Mutating a minibinder against an anti-sigma 70 factor

The target is the anti-RNA polymerase sigma 70 factor from Oceanospirillum.

Target sequence: MLEGCKNAQERWSGVHELIDKWLHERQSLIVCYTGLVQTVKSDQLPRIEQIKALCDVMVDYTSAGHFEVFEQLYREAEAFADQSALDLGEKILPKIQVSTEVILDFNEKIESGLLSEGLAPISEQLSLLGEHLADRFQHEDQLIETLHTAHQELAST

Starting binder: NEKEEEVIEIIEEFVERLEFYIEIFFEKVEEFFELLEDIGPEDFDDPEEFEQLKTRLTKTGRLIKLAIKFIIRIIEKIIEEIEELLQ

This is the structural model for those sequences.
């Protein structure tokens, strides 16, 4: 898709649209997460469909991040020959990857029947997930700023 | 009809994305096998080298798992769209 771009401005705008779509998916993830937290705080055992919705959007969001967004961010920074941005990105990405492990572990526990173990284990796992999601989103925003937003003015020339 | 054409276009987009992720899956599997081929007995004698190897394998394995989960998700979405055509 972005491989056919003929100038820096066209490429930058295409990556910006990809990021915008991805961040809308982040909002869906946040809505699913907070809804599930609300159910648990009301002492209600969530239905499998509610938890599955969170698990599914987390897979969608993290997959698009790792395989689509981050790849385009690095390609864009390389096109601008911004080595200091690339170096900083290499320090941020491992911090994002930590949360990916937490997300996958959560999904595996649901698949293994965590829901049948009652509210307390689910509440514990949601708290852990929320901490890592918050950290992830902060680091994702750093990555976007460093590899993409900082190049907006250069793309316009 | 226009509704059927819209659903078919959505399915085609999912199929293109499925093909993309299948390629990613095979790329990551190749990376995983390359890491395994580099393992020698000496990698277990140095704790720092062992931890670096473990980290690289875990990272690549995690990405393989993520790709598989997303491939399954895309297939589920395609099936849902086909089911919608039948209603």
């Amino acid at each position: 898709m972005l491989e056919g771009c003929k100038n820096a401005q066209e490429r930058w705008s295409g990556v910006h649209e990809l990021i915008d779509k991805w961040l809308h998916e982040r909002q869906s993830l946040i809505v699913c997460y907070t809804g599930l937290v609300q159910t648990v705080k009301s002492d209600q055992l969530p239905r499998i469909e509610q938890i599955k919705a969170l698990c599914d959007v987390m897979v969608d969001y993290t997959s698009a991040g790792h395989f689509e967004v981050f790849e385009q961010l690095y390609r864009e920074a390389e096109a601008f020959a911004d080595q200091s941005a690339l170096d900083l990105g290499e320090k941020i990405l491992p911090k994002i990857q930590v949360s990916t492990e937490v997300i996958l572990d959560f999904n595996e526990k649901i698949e293994s029947g965590l829901l049948s173990e009652g509210l307390a284990p689910i509440s514990e796992q949601l708290s852990l997930l929320g901490e890592h999601l918050a950290d992830r989103f902060q680091h994702e925003d750093q990555l976007i700023e460093t590899l993409h937003t900082a190049h907006q003015e250069l793309a316009s020339t | 009809n226009e509704k059927e054409e819209e659903v078919i276009e959505i399915i085609e987009e999912f199929v293109e994305r499925l093909e993309f992720y299948i390629e990613i899956f095979f790329e990551k599997v190749e990376e995983f096998f390359e890491l395994l081929e580099d393992i020698g007995p000496e990698d277990f004698d140095d704790p720092e080298e062992f931890e670096q190897l473990k980290t690289r394998l875990t990272k690549t394995g995690r990405l393989i798992k993520l790709a598989i989960k997303f491939i399954i998700r895309i297939i589920e979405k395609i099936i849902e769209e086909i089911e919608e055509l039948l209603q």

All structures here are computed, and every statement about binding comes from a prediction, not a measurement.

Round 1. The starting binder is the incumbent. What does L66Y/F70M, in its third helix, do to binding?

Prediction: Binding is greatly reduced. The binder's L66 lies against the target's T62, S63, H66 and F67, and its F70 against the target's V59, D60 and S63. The variant has no reliable bound position. Tyrosine may be too bulky for the leucine's site, but the two mutations cannot be judged separately.

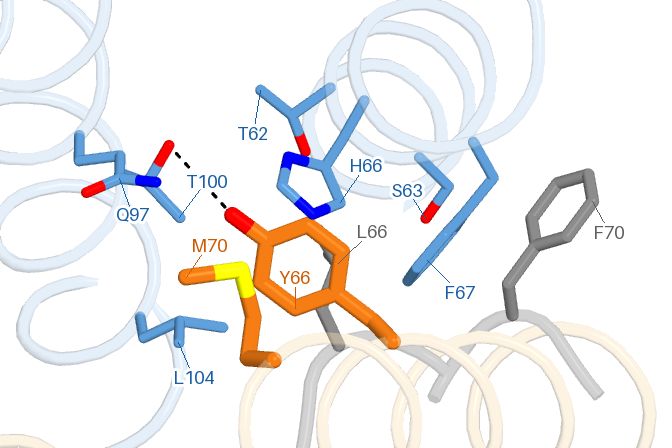
L66Y/F70M near the target's T62, S63, H66 and F67, with old side chains in gray, new ones in orange and target residues in blue. Here and below, any dashes link polar atoms that lie close in one sampled model; the text counts only contacts that most of the models share.

Round 2. How does K59R/L63Y/L66V, all in the third helix, compare with the incumbent?

Prediction: It is expected to hurt. In the incumbent, K59 touches the target's Q97, and L63 joins L66 against the target's H66 and F67. No convincing complex emerges after the changes. Arginine keeps the charge, so the bulkier tyrosine and the shorter, helix-disfavoring valine are likelier causes.

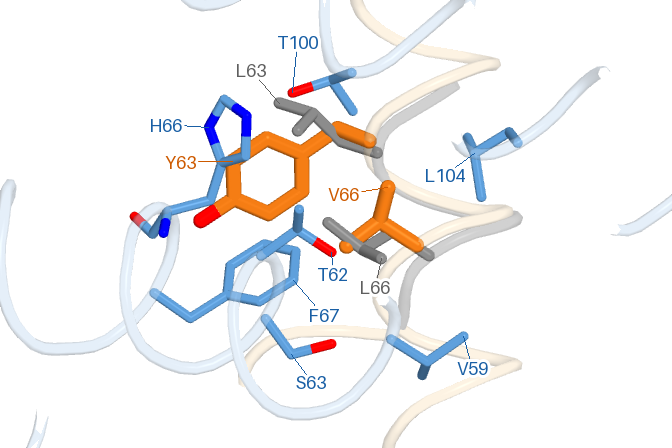
L66V and L63Y, laid onto the earlier pose, near the target's T62, S63, H66 and F67.

Round 3. What happens with L66E alone?

Prediction: Predicted binding falls sharply. The binder loses the leucine that fits against the target's T62, S63, H66 and F67, and its placement becomes uncertain. Burying a carboxylate there probably costs too much, especially on an already acidic face.

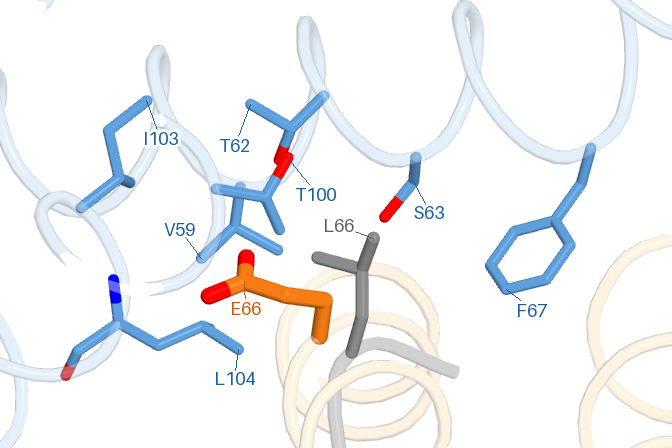
L66E, laid onto the earlier pose, near the target's V59, T62, S63 and F67.

Round 4. What is the effect of R62F/K69P, both in the third helix?

Prediction: The pair is predicted to weaken binding. The binder's R62 forms a salt bridge with the target's E101, while its K69 lies along the target's V59 and L104 and pairs with E111. Both charges disappear, and proline tends to break helices. Either change could explain why the variant cannot be placed with confidence.

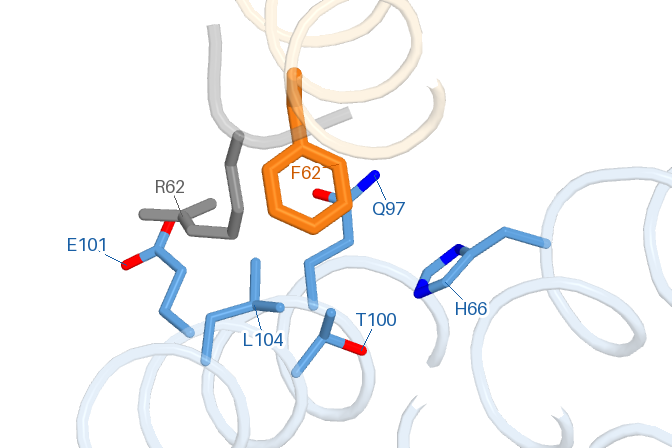
R62F near the target's Q97, T100, E101 and L104.

Round 5. How does the binder fare with I24K/F70H, in its first and third helices?

Prediction: Predicted binding is improved. The binder's K24 keeps the isoleucine's contact with the target's F67 and adds a salt bridge to E71. Its H70 gives up the target's V59, stays against D60 and S63, and hydrogen-bonds to D60. The binder's F20 and K28 also reach the target's F67, while its L63 leaves that ring. Both new side chains offer a polar group to an acid, so either may contribute. This variant becomes the incumbent.

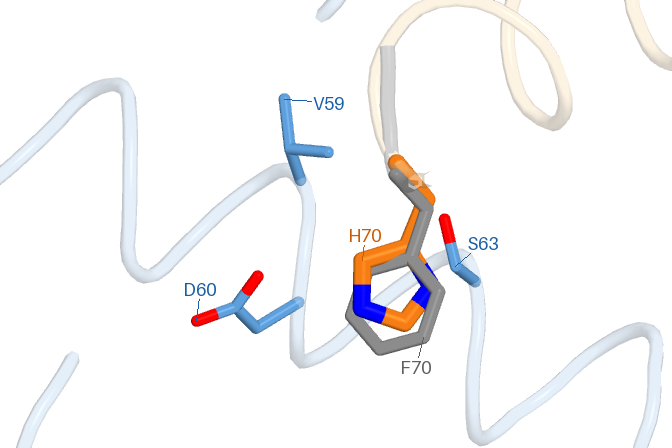
F70H beside the target's V59, D60 and S63.

Round 6. What follows from K24M/L63A?

Prediction: A large loss of binding is expected. Methionine cannot replace the salt bridge from the binder's K24 to the target's E71, and alanine is probably too short to reach the target's H66 as L63 does. The model finds no dependable arrangement, and the incumbent stays.

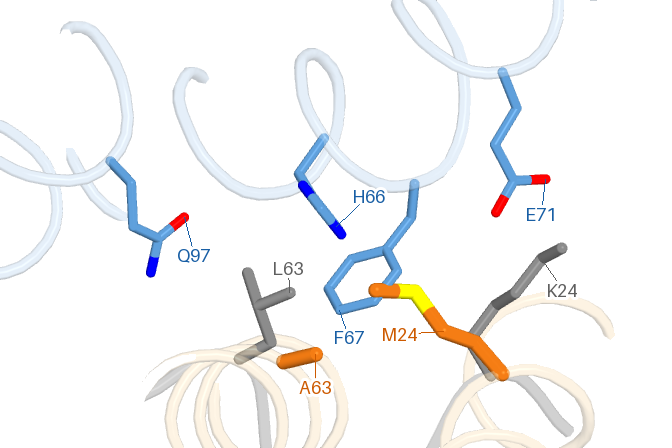
K24M/L63A, laid onto the earlier pose, near the target's H66, F67, E71 and Q97.

Round 7. Where does L66M/R73P/K77E, along the third helix, leave binding?

Prediction: It is predicted to be much weaker. The binder's R73 pairs with the target's D56 and D60, and its K77 also pairs with D60. The mutations put a proline and an acid opposite these aspartates, and no clear binding mode remains. Methionine in place of the binder's L66, against the target's T62, S63 and F67, is milder, but its effect is masked.

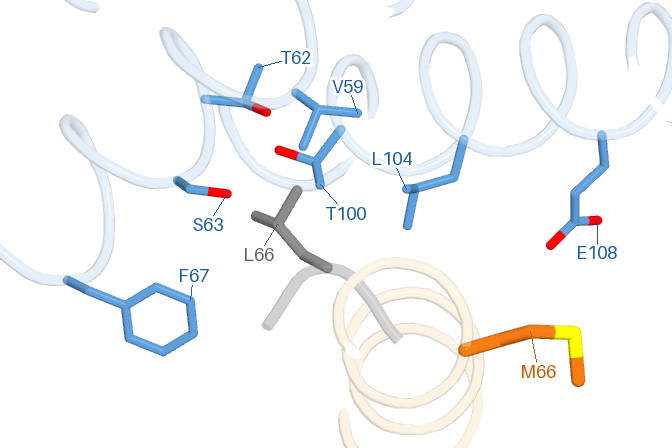
L66M, laid onto the earlier pose, near the target's T62, S63, F67 and L104.

Round 8. What do the neighboring mutations R62K/L63K do?

Prediction: They are expected to hurt badly. In the incumbent, R62 pairs with the target's E101 and L63 rests on the target's H66. The variant's position on the target is unresolved. R62K conserves charge, whereas L63K puts a charge into a hydrophobic contact, making it the stronger suspect.

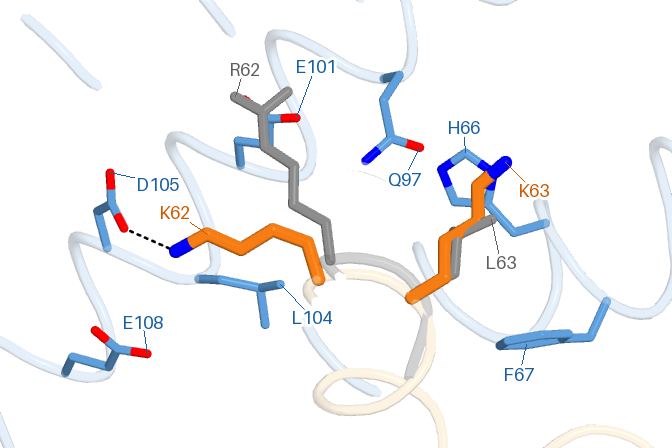
R62K/L63K near the target's H66, Q97, E101 and L104.

Round 9. How does T58H, in the third helix, affect binding?

Prediction: It is predicted to strengthen binding. The binder's T58 has no consistent partner, and H58 only grazes the target's E101. One turn away, however, the binder's R62 gains contact with the target's L104 and a salt bridge to E108. The histidine may help by positioning that arginine, since its own contact seems too slight to explain the gain. T58H joins the incumbent.

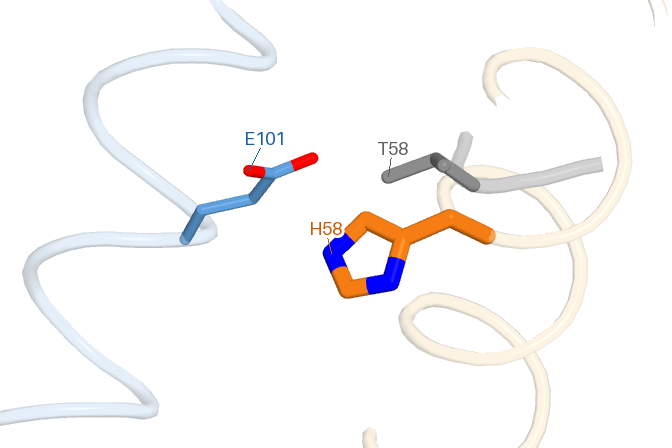
T58H beside the target's E101.

Round 10. What results from V15I/K59N/R62K, spanning the first and third helices?

Prediction: Predicted binding is essentially unchanged. The binder's position 15 stays off the interface, and its N59 touches the target's Q97 as the lysine does. Its K62 still lies against the target's E101 and L104 and pairs with D105, but lacks the arginine's bridge to E108. The binder's H58 settles against the target's E101, perhaps compensating. None of these mutations is kept.

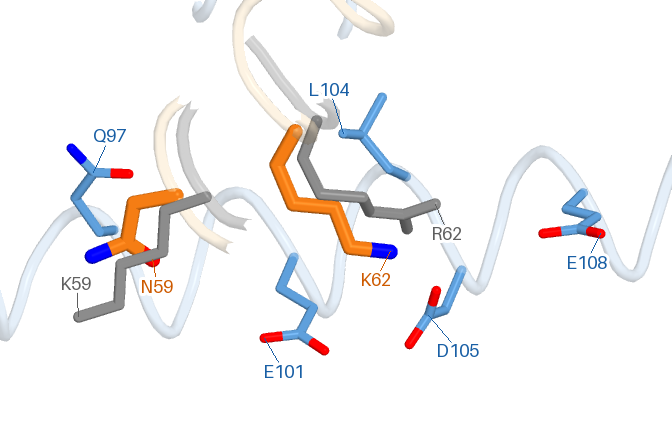
R62K and K59N near the target's Q97, E101, L104, D105 and E108.

Round 11. What about K59N by itself?

Prediction: Binding is strongly reduced. The binder's K59 touches the target's Q97, and with asparagine there the complex is no longer well defined. The contacts do not explain this, since the same mutation is tolerated in round 10. Its predicted effect appears to depend on the accompanying changes.

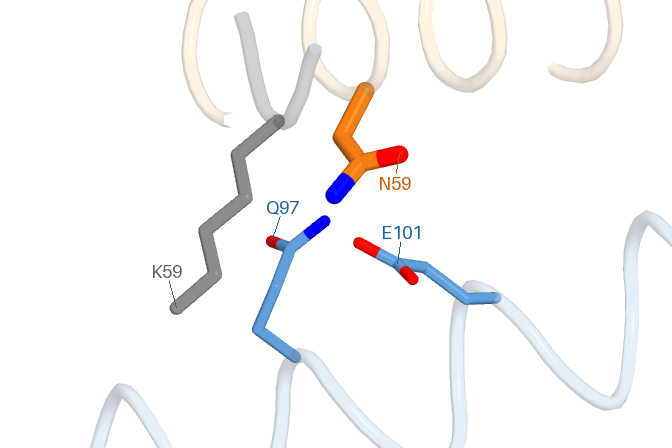
K59N, laid onto the earlier pose, near the target's Q97 and E101.

Round 12. How does Y21W/A67G/R73D measure up?

Prediction: This set is predicted to weaken binding greatly. The binder's W21 covers the target's S63, A64, F67 and E68 but loses the tyrosine's hydrogen bond to E68. Its G67 scarcely reaches the target's F67, where the alanine sits snugly, and its L66 loses the target's H66. Its D73 faces the target's D56 and D60 with like charge, replacing salt bridges with repulsion. All three mutations plausibly contribute.

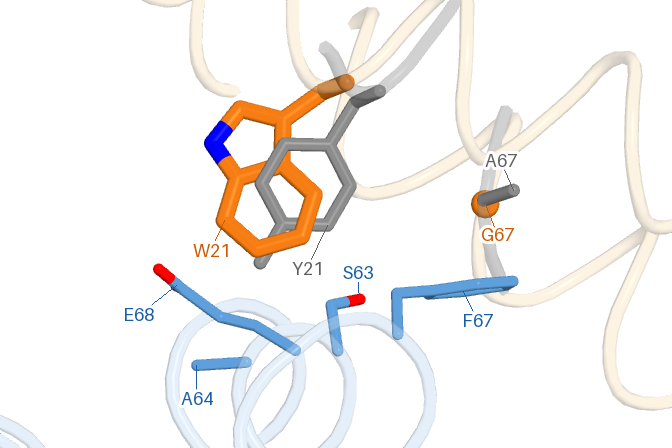
Y21W and A67G near the target's S63, A64, F67 and E68.

Round 13. What does H58Y/K59L, in the third helix, bring?

Prediction: Predicted binding drops steeply. The binder's Y58 loses the histidine's light touch on the target's E101, while its L59 meets the target's Q97 and E101. The whole binder shifts. Its T60 and L63 gain contacts, but its R17 and Y21 lose their polar links to the target's E68, and Y21 leaves the target's F67. The gains along the third helix seem to come at the first helix's expense.

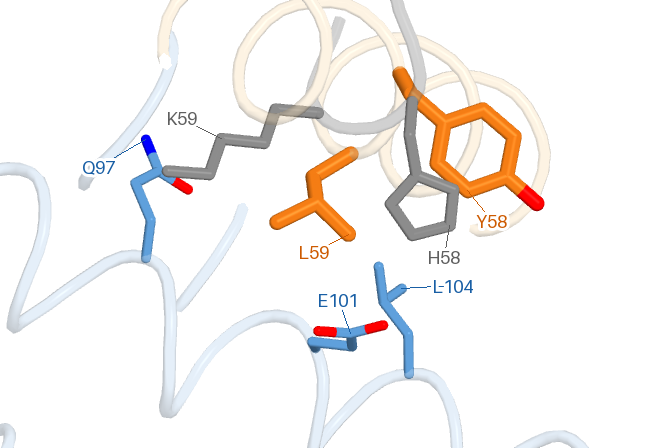
H58Y/K59L near the target's Q97, E101 and L104.

Round 14. What is the outcome of R17L, in the first helix?

Prediction: It is expected to hurt. The binder's R17 forms a salt bridge with the target's E68, which leucine merely brushes. Elsewhere, the binder's K77 pairs with the target's D60, and its L66 loses the target's L104. The missing charge pair is the simplest explanation.

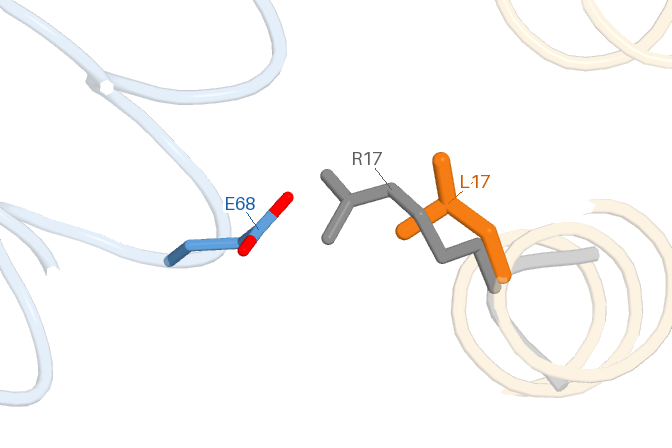
R17L beside the target's E68.

Round 15. What does L63K do on its own?

Prediction: A large reduction in binding is predicted. The binder's L63 rests against the target's H66 and Q97, and the lysine variant finds no trustworthy fit. This supports the suspicion from round 8: despite the target's many acids, this spot seems to suit a compact hydrophobic side chain better than a positive charge.

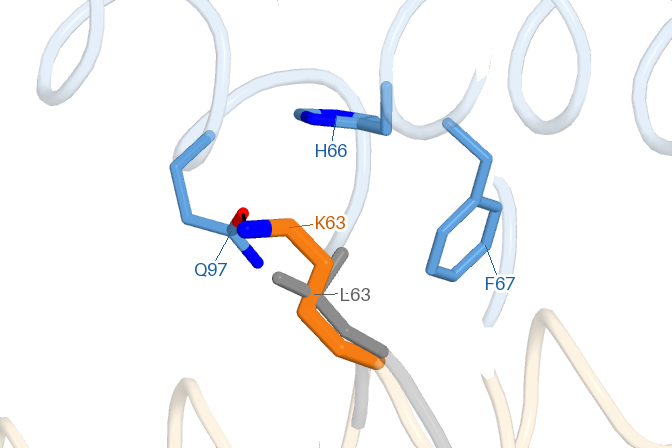
L63K near the target's H66, F67 and Q97.

Round 16. How does K24Q/L63F/R73K perform?

Prediction: Predicted binding is much reduced. The binder's Q24 touches the target's F67 and E71 without a salt bridge. Its F63 keeps the leucine's partners, the target's H66 and Q97. Its K73 still pairs with the target's D56 and D60 but no longer lies closely against them. The binder's K59 and L66 lose the target's Q97 and H66, respectively, while its E13 and E16 pick up the target's K21 and M1. Several small disturbances may add up, though the contacts do not fully account for so large a loss.

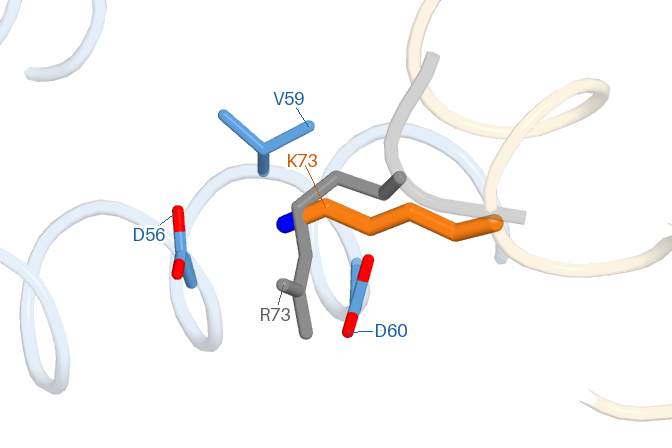
R73K near the target's D56, V59 and D60.

Round 17. What comes of Y21F/K24W/L63F?

Prediction: The combination is expected to hurt severely. It removes the binder's Y21 hydrogen bond to the target's E68 and its K24 salt bridge to the target's E71, and enlarges the side chain facing the target's H66 and Q97. No credible docking results. Aromatic bulk seems a poor substitute for these polar links.

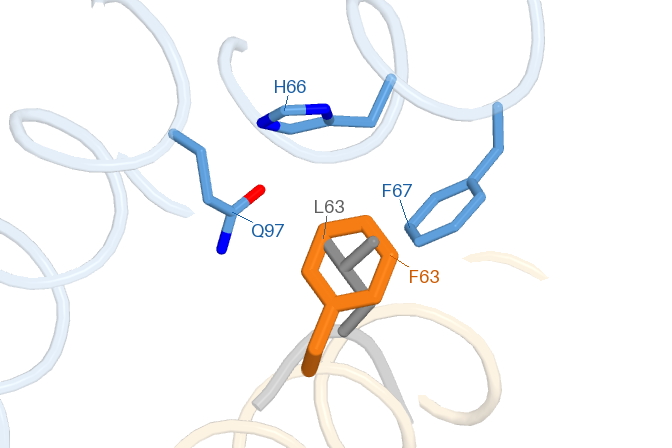
L63F near the target's H66, F67 and Q97.

Round 18. What is the effect of E6K/K59N/K65Q?

Prediction: These mutations are predicted to strengthen binding. The binder's position 6, in the first helix, remains away from the target, and its N59 keeps contact with the target's Q97. Its Q65 gives up a salt bridge and only skims the target's E108. Meanwhile, the binder's H58 and R62 engage the target's E101 more fully, and its K77 pairs with the target's D60. These adjustments may outweigh the lost bridge, but no single mutation can be credited. All three are kept.

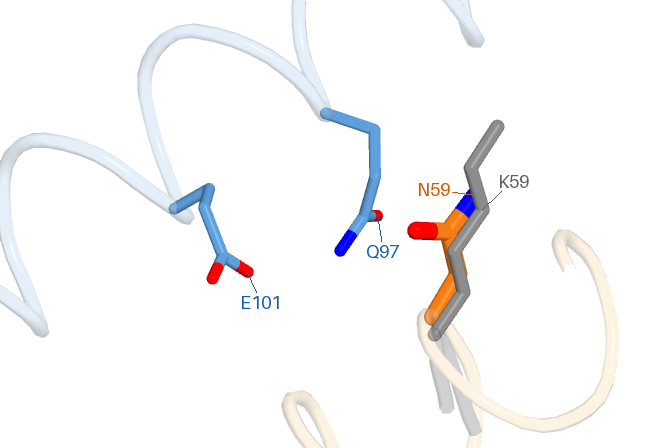
K59N near the target's Q97 and E101.

The best design overall carries E6K/I24K/T58H/K59N/K65Q/F70H and is predicted to bind far better than the starting binder.

Final sequence: NEKEEKVIEIIEEFVERLEFYIEKFFEKVEEFFELLEDIGPEDFDDPEEFEQLKTRLHNTGRLIQLAIKHIIRIIEKIIEEIEELLQ

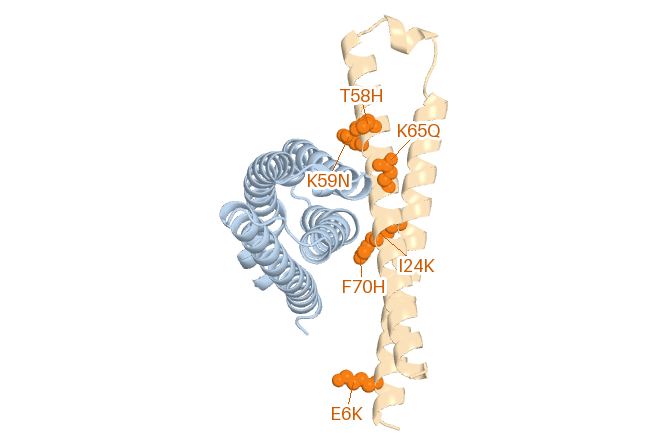
The final complex, with the target in pale blue, the binder in pale orange and side chains that differ from the start as orange spheres.

The predictions favor a hydrophobic center surrounded by partners for the target's acids. The binder's L66 fits among the target's V59, T62, S63, H66, F67 and L104, with its L63 against the target's H66 and Q97. Every variant replacing either leucine fares worse, although only L66E and L63K are tested alone. The binder's F20, Y21, K24, K28 and A67 surround the target's F67.

Around that center, the predictions favor long basic side chains. The binder's R17 meets the target's E68, its K24 meets E71, its R62 meets E101, D105 and E108, its K69 meets E111, and its R73 and K77 meet the D56/D60 patch. Polar rings also suit these edges: the binder's Y21 and H58 hydrogen-bond to the target's E68 and E101, respectively, and its H70 sits beside the target's D60. Asparagine at binder position 59 is tolerated only alongside other mutations.

The predictions argue against charges at the two leucines and against removing the binder's R17. On the weaker evidence of combined mutations, they also disfavor prolines in the third helix, acids facing the target's aspartates, and larger aromatics in the center.